Side-chain preferences of a nanobody directed at CheW

An isoleucine on a strand of the gammaproteobacterial chemotaxis protein CheW marks the site considered here, a surface of strands bordered by loops and a helix. The binder is a 115-residue nanobody.

Target sequence: MNSNAAQKIDVDLQSEQGVDQYLTFYLAGEEYGINILKVQEIRGWSEATPMPNTPESILGVINLRGTVVPIVELRSHFNLPDAPRGPTTVIIVVKAEEKNGNQRTMGMVVDAVSEVHNIAATDIQPAPQVGDAEDQPAIAGLATMEEHMIIILDVDDLMINRVLGMADEEPTI

Starting nanobody: QLQLVESGGGLVQAGGSMRLSCAASRNVESDLVGWHRQAPGKQRELVAKIIILGTSYADSVKGRFTISRDNTKNTVYLQMNSLKVEDTAVYYCAALAFSEKTTYWGQGTQVTVSS

The two are predicted to dock like this:
Amino acid sequence: MNSNAAQKIDVDLQSEQGVDQYLTFYLAGEEYGINILKVQEIRGWSEATPMPNTPESILGVINLRGTVVPIVELRSHFNLPDAPRGPTTVIIVVKAEEKNGNQRTMGMVVDAVSEVHNIAATDIQPAPQVGDAEDQPAIAGLATMEEHMIIILDVDDLMINRVLGMADEEPTI
Amino acid sequence: QLQLVESGGGLVQAGGSMRLSCAASRNVESDLVGWHRQAPGKQRELVAKIIILGTSYADSVKGRFTISRDNTKNTVYLQMNSLKVEDTAVYYCAALAFSEKTTYWGQGTQVTVSS
């Protein structure tokens, strides 16, 4: 189709068509992806307001148009090496649904945003269990794109089960 | 609703330089703005992108191309140096507006690099 005007590419709000769009970003040299339907906005890095009694990976909170949103340092949460924030550092604001239907929002600090890819669900393979499986991220799968790999995150699992539950998590021994 | 207009394309000799401009109808600092290109018979490919202050480049252009933004003019630039014949393509400006969940595209500008 020849285009002589700006083309609007609609976000696929129904993933039952078998192809979803993923926003990708970098952490410590690796590319990660999240379903774009979970992305609310992207902001440049700015200092969060610290809060007492929060998990170590929670840097603080920001006020996003009347909503208090926790900001998580994904490098810290994934036990990746620390790095100074730089000009490419952004906060990806994501939302997830709890089982009760309530929505929760958090900001994720990442090294840089990459782009948006269209990825068929059949191109997402289960992640192999390697290394220290006890601390693995909330991985939905792995996608191979043009000879590189994208680690697909499950935002609902990450936010609800791993990040926001860390402060209240009781030891299970 | 966002409009993007590319300009600055044309004919240039290999080894030369050219600057493309993408004029946006509003501020795009918080959008993911990219330059893409499509050579005849090939798929469109991302060349460079910018959001906030972060930039990245396709390997084929790294070190030769520079993306930048002037927020006072709502304009994103692509400075192309050391041009090669394989850089010949239609160059498109695109902006992903996350809150609208929509990517807006310009109409494109032709760049032709002659040997």

Every structure and every effect on binding is a computational prediction, not a measurement. Numbering is sequential along each chain, without an antibody scheme. Each trial mutates the parent sequence, meaning the best nanobody so far, and is compared with it.

In the presence of F98→L and K101→W, predicted binding appears greatly diminished. In the parent's CDR3, F98 rests against target L23, V39 and I42, while K101 meets target L37 and hydrogen-bonds to the V39 backbone. The variant cannot be placed reliably, and either mutation could be responsible.

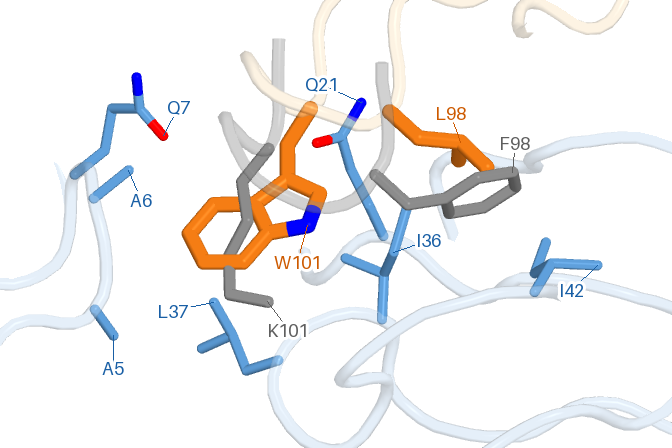
F98→L and K101→W near target I36, L37 and I42, with old side chains gray, new ones orange and target residues blue. The close-ups each come from a single predicted structure, whose polar contacts are dashed; the text goes by what most predictions agree on, which may be fewer bonds.

Binding after K49→R and F98→R is predicted to be much weaker. K49, in CDR2, originally hydrogen-bonds to the target S114 backbone, and no dependable arrangement emerges afterward. Placing a charge among the hydrophobic neighbors of F98 is plausibly costly, although the effects are not separated.

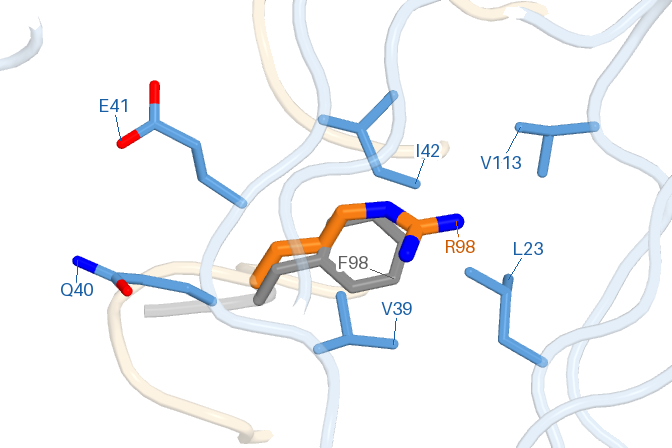
F98→R, overlaid on the earlier pose, beside target L23, V39 and I42.

In this binder, K49→I alone sharply reduces modelled binding. Isoleucine's side chain cannot donate the hydrogen bond to target S114, which may explain why the docking becomes uncertain.

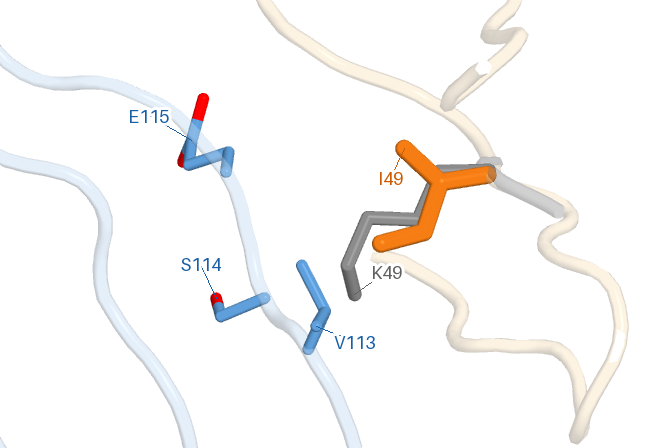
K49→I, overlaid on the earlier pose, beside target V113, S114 and E115.

It seems that S30→P and L32→G, placed together in CDR1, are highly unfavorable to predicted binding. S30 only grazes target I42, and L32 target E115 and V116, yet the variant finds no settled position. Such light contacts explain little, so rigid proline or flexible glycine may be disturbing the loop.

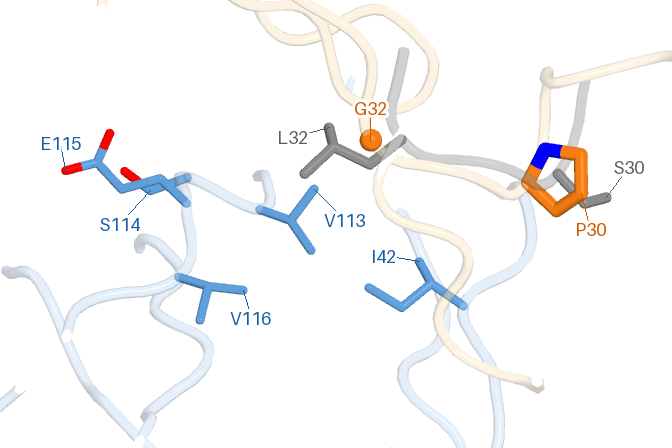
S30→P and L32→G near target I42, E115 and V116.

With K101→L, computed binding appears diminished. Leucine retains hydrocarbon that could meet target L37 but lacks an amine to bond to the V39 backbone. That loss may underlie the poorly defined complex.

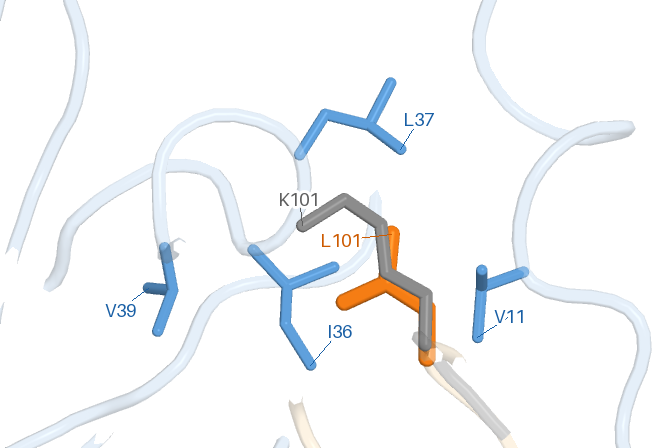
K101→L near target I36, L37 and V39.

Binding after G54→S is predicted to be stronger. The CDR2 glycine merely brushes target T88, whereas serine hydrogen-bonds to the target V113 backbone, perhaps anchoring the loop to that strand. The nanobody shifts, and its framework W105 loses a backbone hydrogen bond with target Q7. S54 joins the parent sequence.

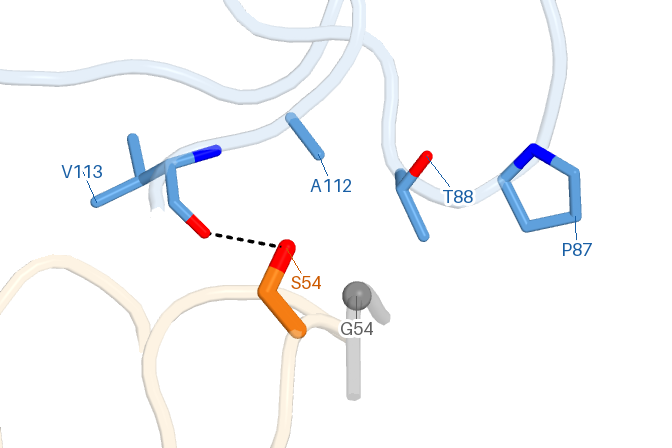
G54→S near target T88 and V113.

The mutation I51→R greatly reduces expected binding. I51, in CDR2, lies against target I42 and V113, a nonpolar patch that probably cannot accommodate a long, charged side chain. The arginine variant has no trustworthy placement.

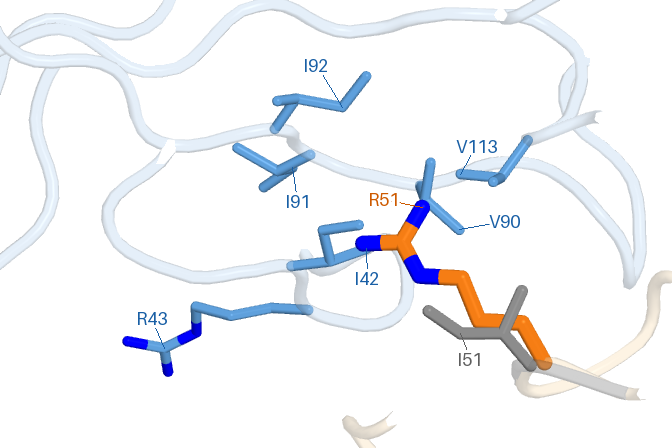
I51→R, overlaid on the earlier pose, beside target I42, V90 and V113.

Placed in the parent sequence, I51→L and S56→T seem favorable to predicted binding. Leucine keeps the contacts with target I42 and V113, and T56, also in CDR2, skims target E115 where serine had no consistent partner. As the nanobody repositions, its H36 reaches target V11, K49 bonds to the target V116 backbone, and S54 settles against target V113. Leucine's different branching may permit this seating, though the pair shares the credit here. Both are retained.

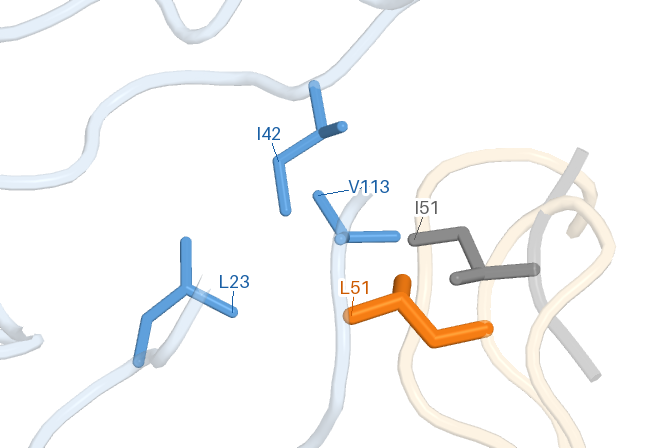
I51→L near target L23, I42 and V113.

In the presence of L51→Y and S99→K, modelled binding appears much diminished, and the docking is unresolved. Tyrosine may be too large for leucine's place against target I42 and V113. S99, in CDR3, touches target Q40 and pairs with it backbone to backbone. Lysine could in principle preserve that bond, but its effect is not isolated.

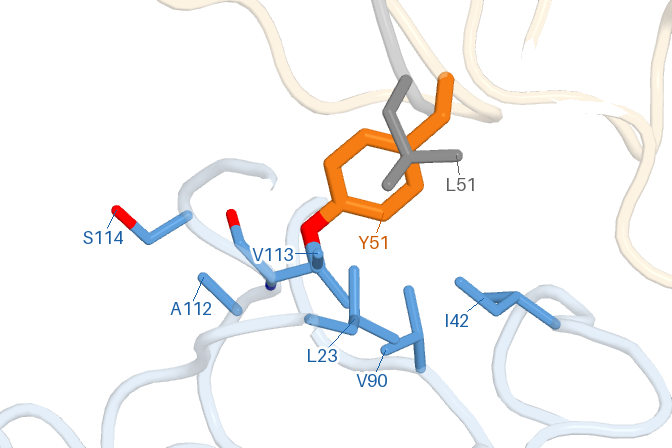
L51→Y near target I42, V90 and V113.

Binding after L96→T is computed to be far weaker. The CDR3 leucine leans on target V11, whereas the smaller, more polar threonine holds no lasting contact. The nanobody moves, parting H36 from target V11 and costing K49 and F98 their interactions with target V116. Leucine therefore seems to support the wider interface.

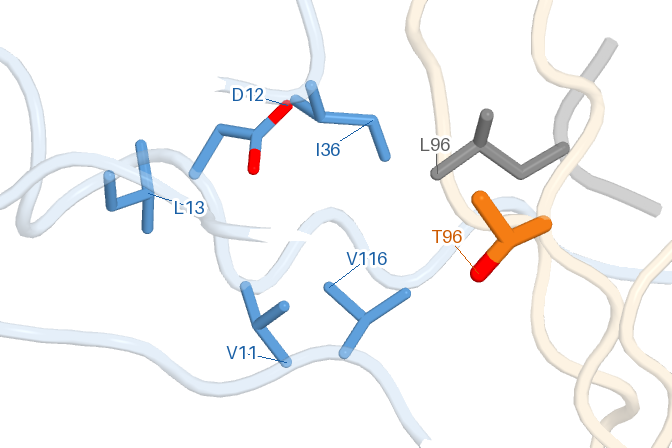
L96→T near target V11, I36 and V116.

In this binder, S30→G boosts predicted binding and is carried forward. Serine by now hydrogen-bonds to the target I42 backbone, while glycine scarcely reaches that residue. W105 gains contact with target D12, but K49 loses its bond to target V116. These contacts do not readily explain the gain.

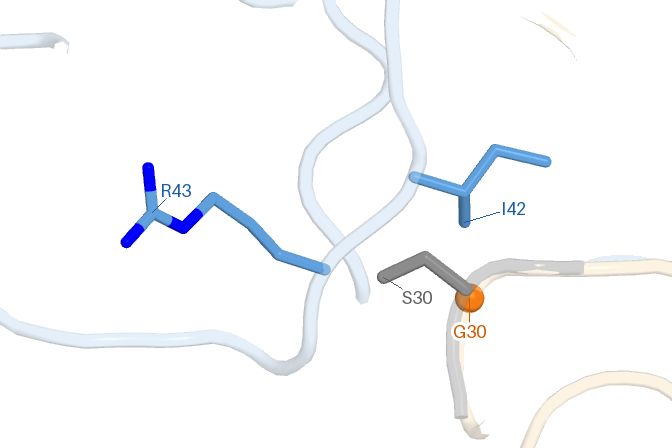
S30→G near target I42 and R43.

It seems that L51→V is strongly unfavorable to modelled binding. Valine still touches target I42 and V113, but the nanobody shifts, perhaps because the side chain is shorter. L32 and H36 leave target V11, and I52 trades target V113 for G44. New hydrogen bonds from K49 and S54 to the target backbone apparently do not compensate.

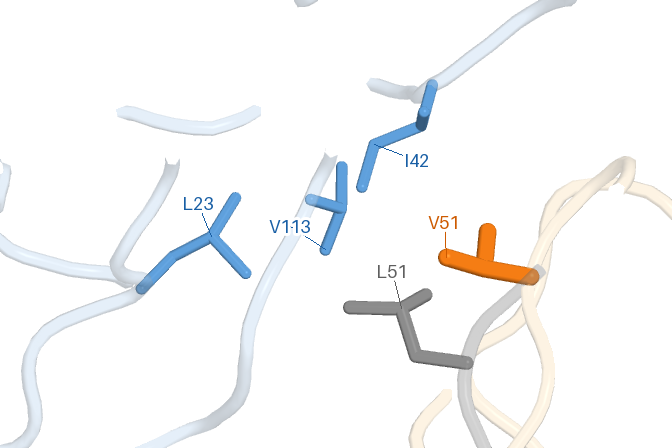
L51→V near target L23, I42 and V113.

With K49→W and S54→Y, predicted binding appears greatly diminished. Tryptophan keeps lysine's contact with target I9 and lies against target E115, but cannot reproduce the salt bridge to it. Tyrosine hydrogen-bonds to E115 in place of serine's bond to the target S114 backbone, and W105 leaves target D12. Lost charge pairing is a plausible cause, although either mutation may contribute.

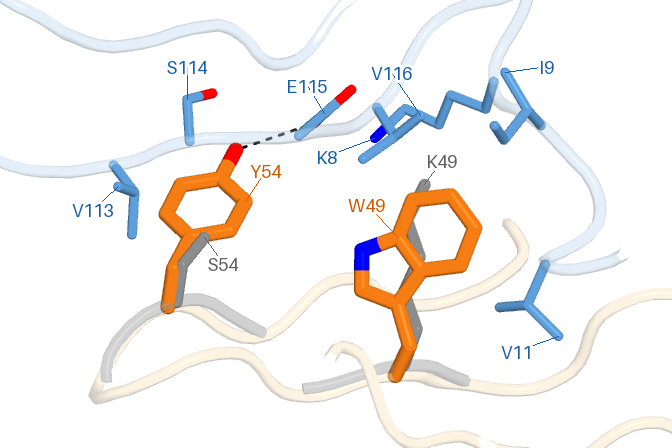
K49→W and S54→Y near target I9, S114 and E115.

Binding after L51→I is expected to be weaker. Isoleucine holds target I42 but not V113. In the shifted complex, S54 gains a bond to the target V113 backbone, while I52 loses that residue and L32 and H36 lose target V11. Because T56 remains, this reversal isolates a preference for leucine, possibly because isoleucine, like valine, branches close to the backbone.

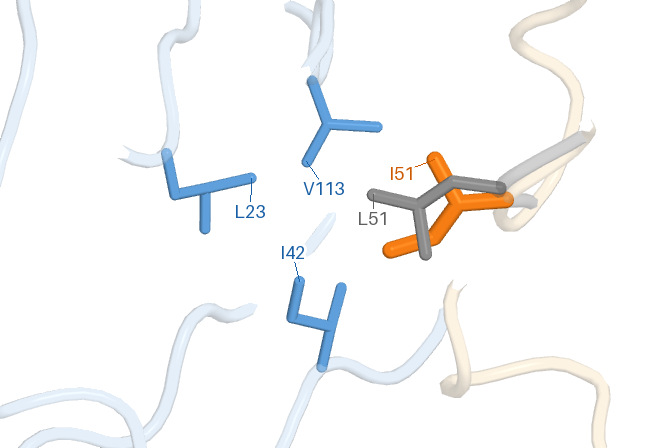
L51→I near target L23, I42 and V113.

Together, I52→W and S99→Y boost computed binding, and both are kept. In CDR2, I52 contacts target I42, V90 and V113, whereas the broader tryptophan covers target R43, G44 and V90 and hydrogen-bonds to the P87 backbone. Y99 preserves serine's contact and backbone pairing with target Q40. The nanobody shifts, L32 and H36 leave target V11, and K101 loses a bond to the target L37 backbone. Tryptophan's new contacts may outweigh these losses, but neither mutation is tested alone.

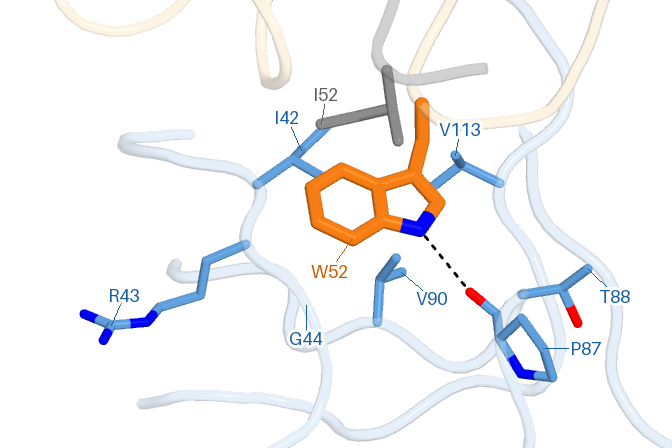
I52→W near target R43, G44, P87 and V90.

This variant is the best overall, with predicted binding far above the start and a confidently modelled interface. It carries S30→G, I51→L, I52→W, G54→S, S56→T and S99→Y.

Final nanobody: QLQLVESGGGLVQAGGSMRLSCAASRNVEGDLVGWHRQAPGKQRELVAKILWLSTTYADSVKGRFTISRDNTKNTVYLQMNSLKVEDTAVYYCAALAFYEKTTYWGQGTQVTVSS

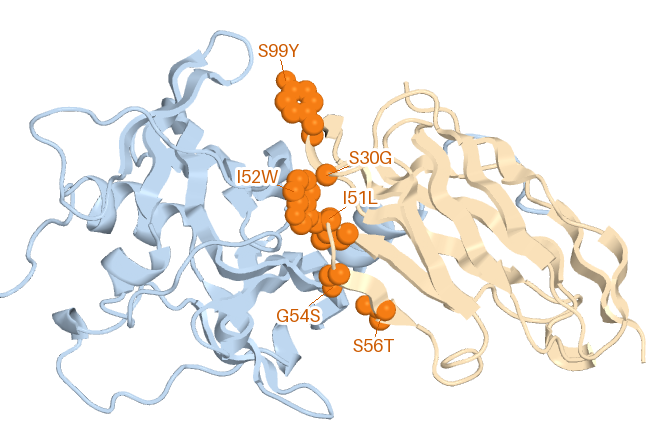
The final complex, with CheW pale blue, the nanobody pale orange and side chains that differ from the start as orange spheres.

The predictions favor a hydrophobic center supplied by CDR2 and CDR3: L51 against target I42 and V113, L96 against target V116, and F98 among target I36, V39, I42 and V116. Around it they favor polar anchors, with K49 paired to target E115, S54 bonded to the target S114 backbone, and K101 to that of V39. Glycine is preferred to serine at binder position 30, while W52, Y99 and T56 are supported only in combinations. Binder position 51 appears to require a particular shape, since even isoleucine and valine fall short of leucine. The models argue against charge and probably bulk there, against a small polar replacement for L96, and against exchanging K49 or K101 for hydrophobic side chains.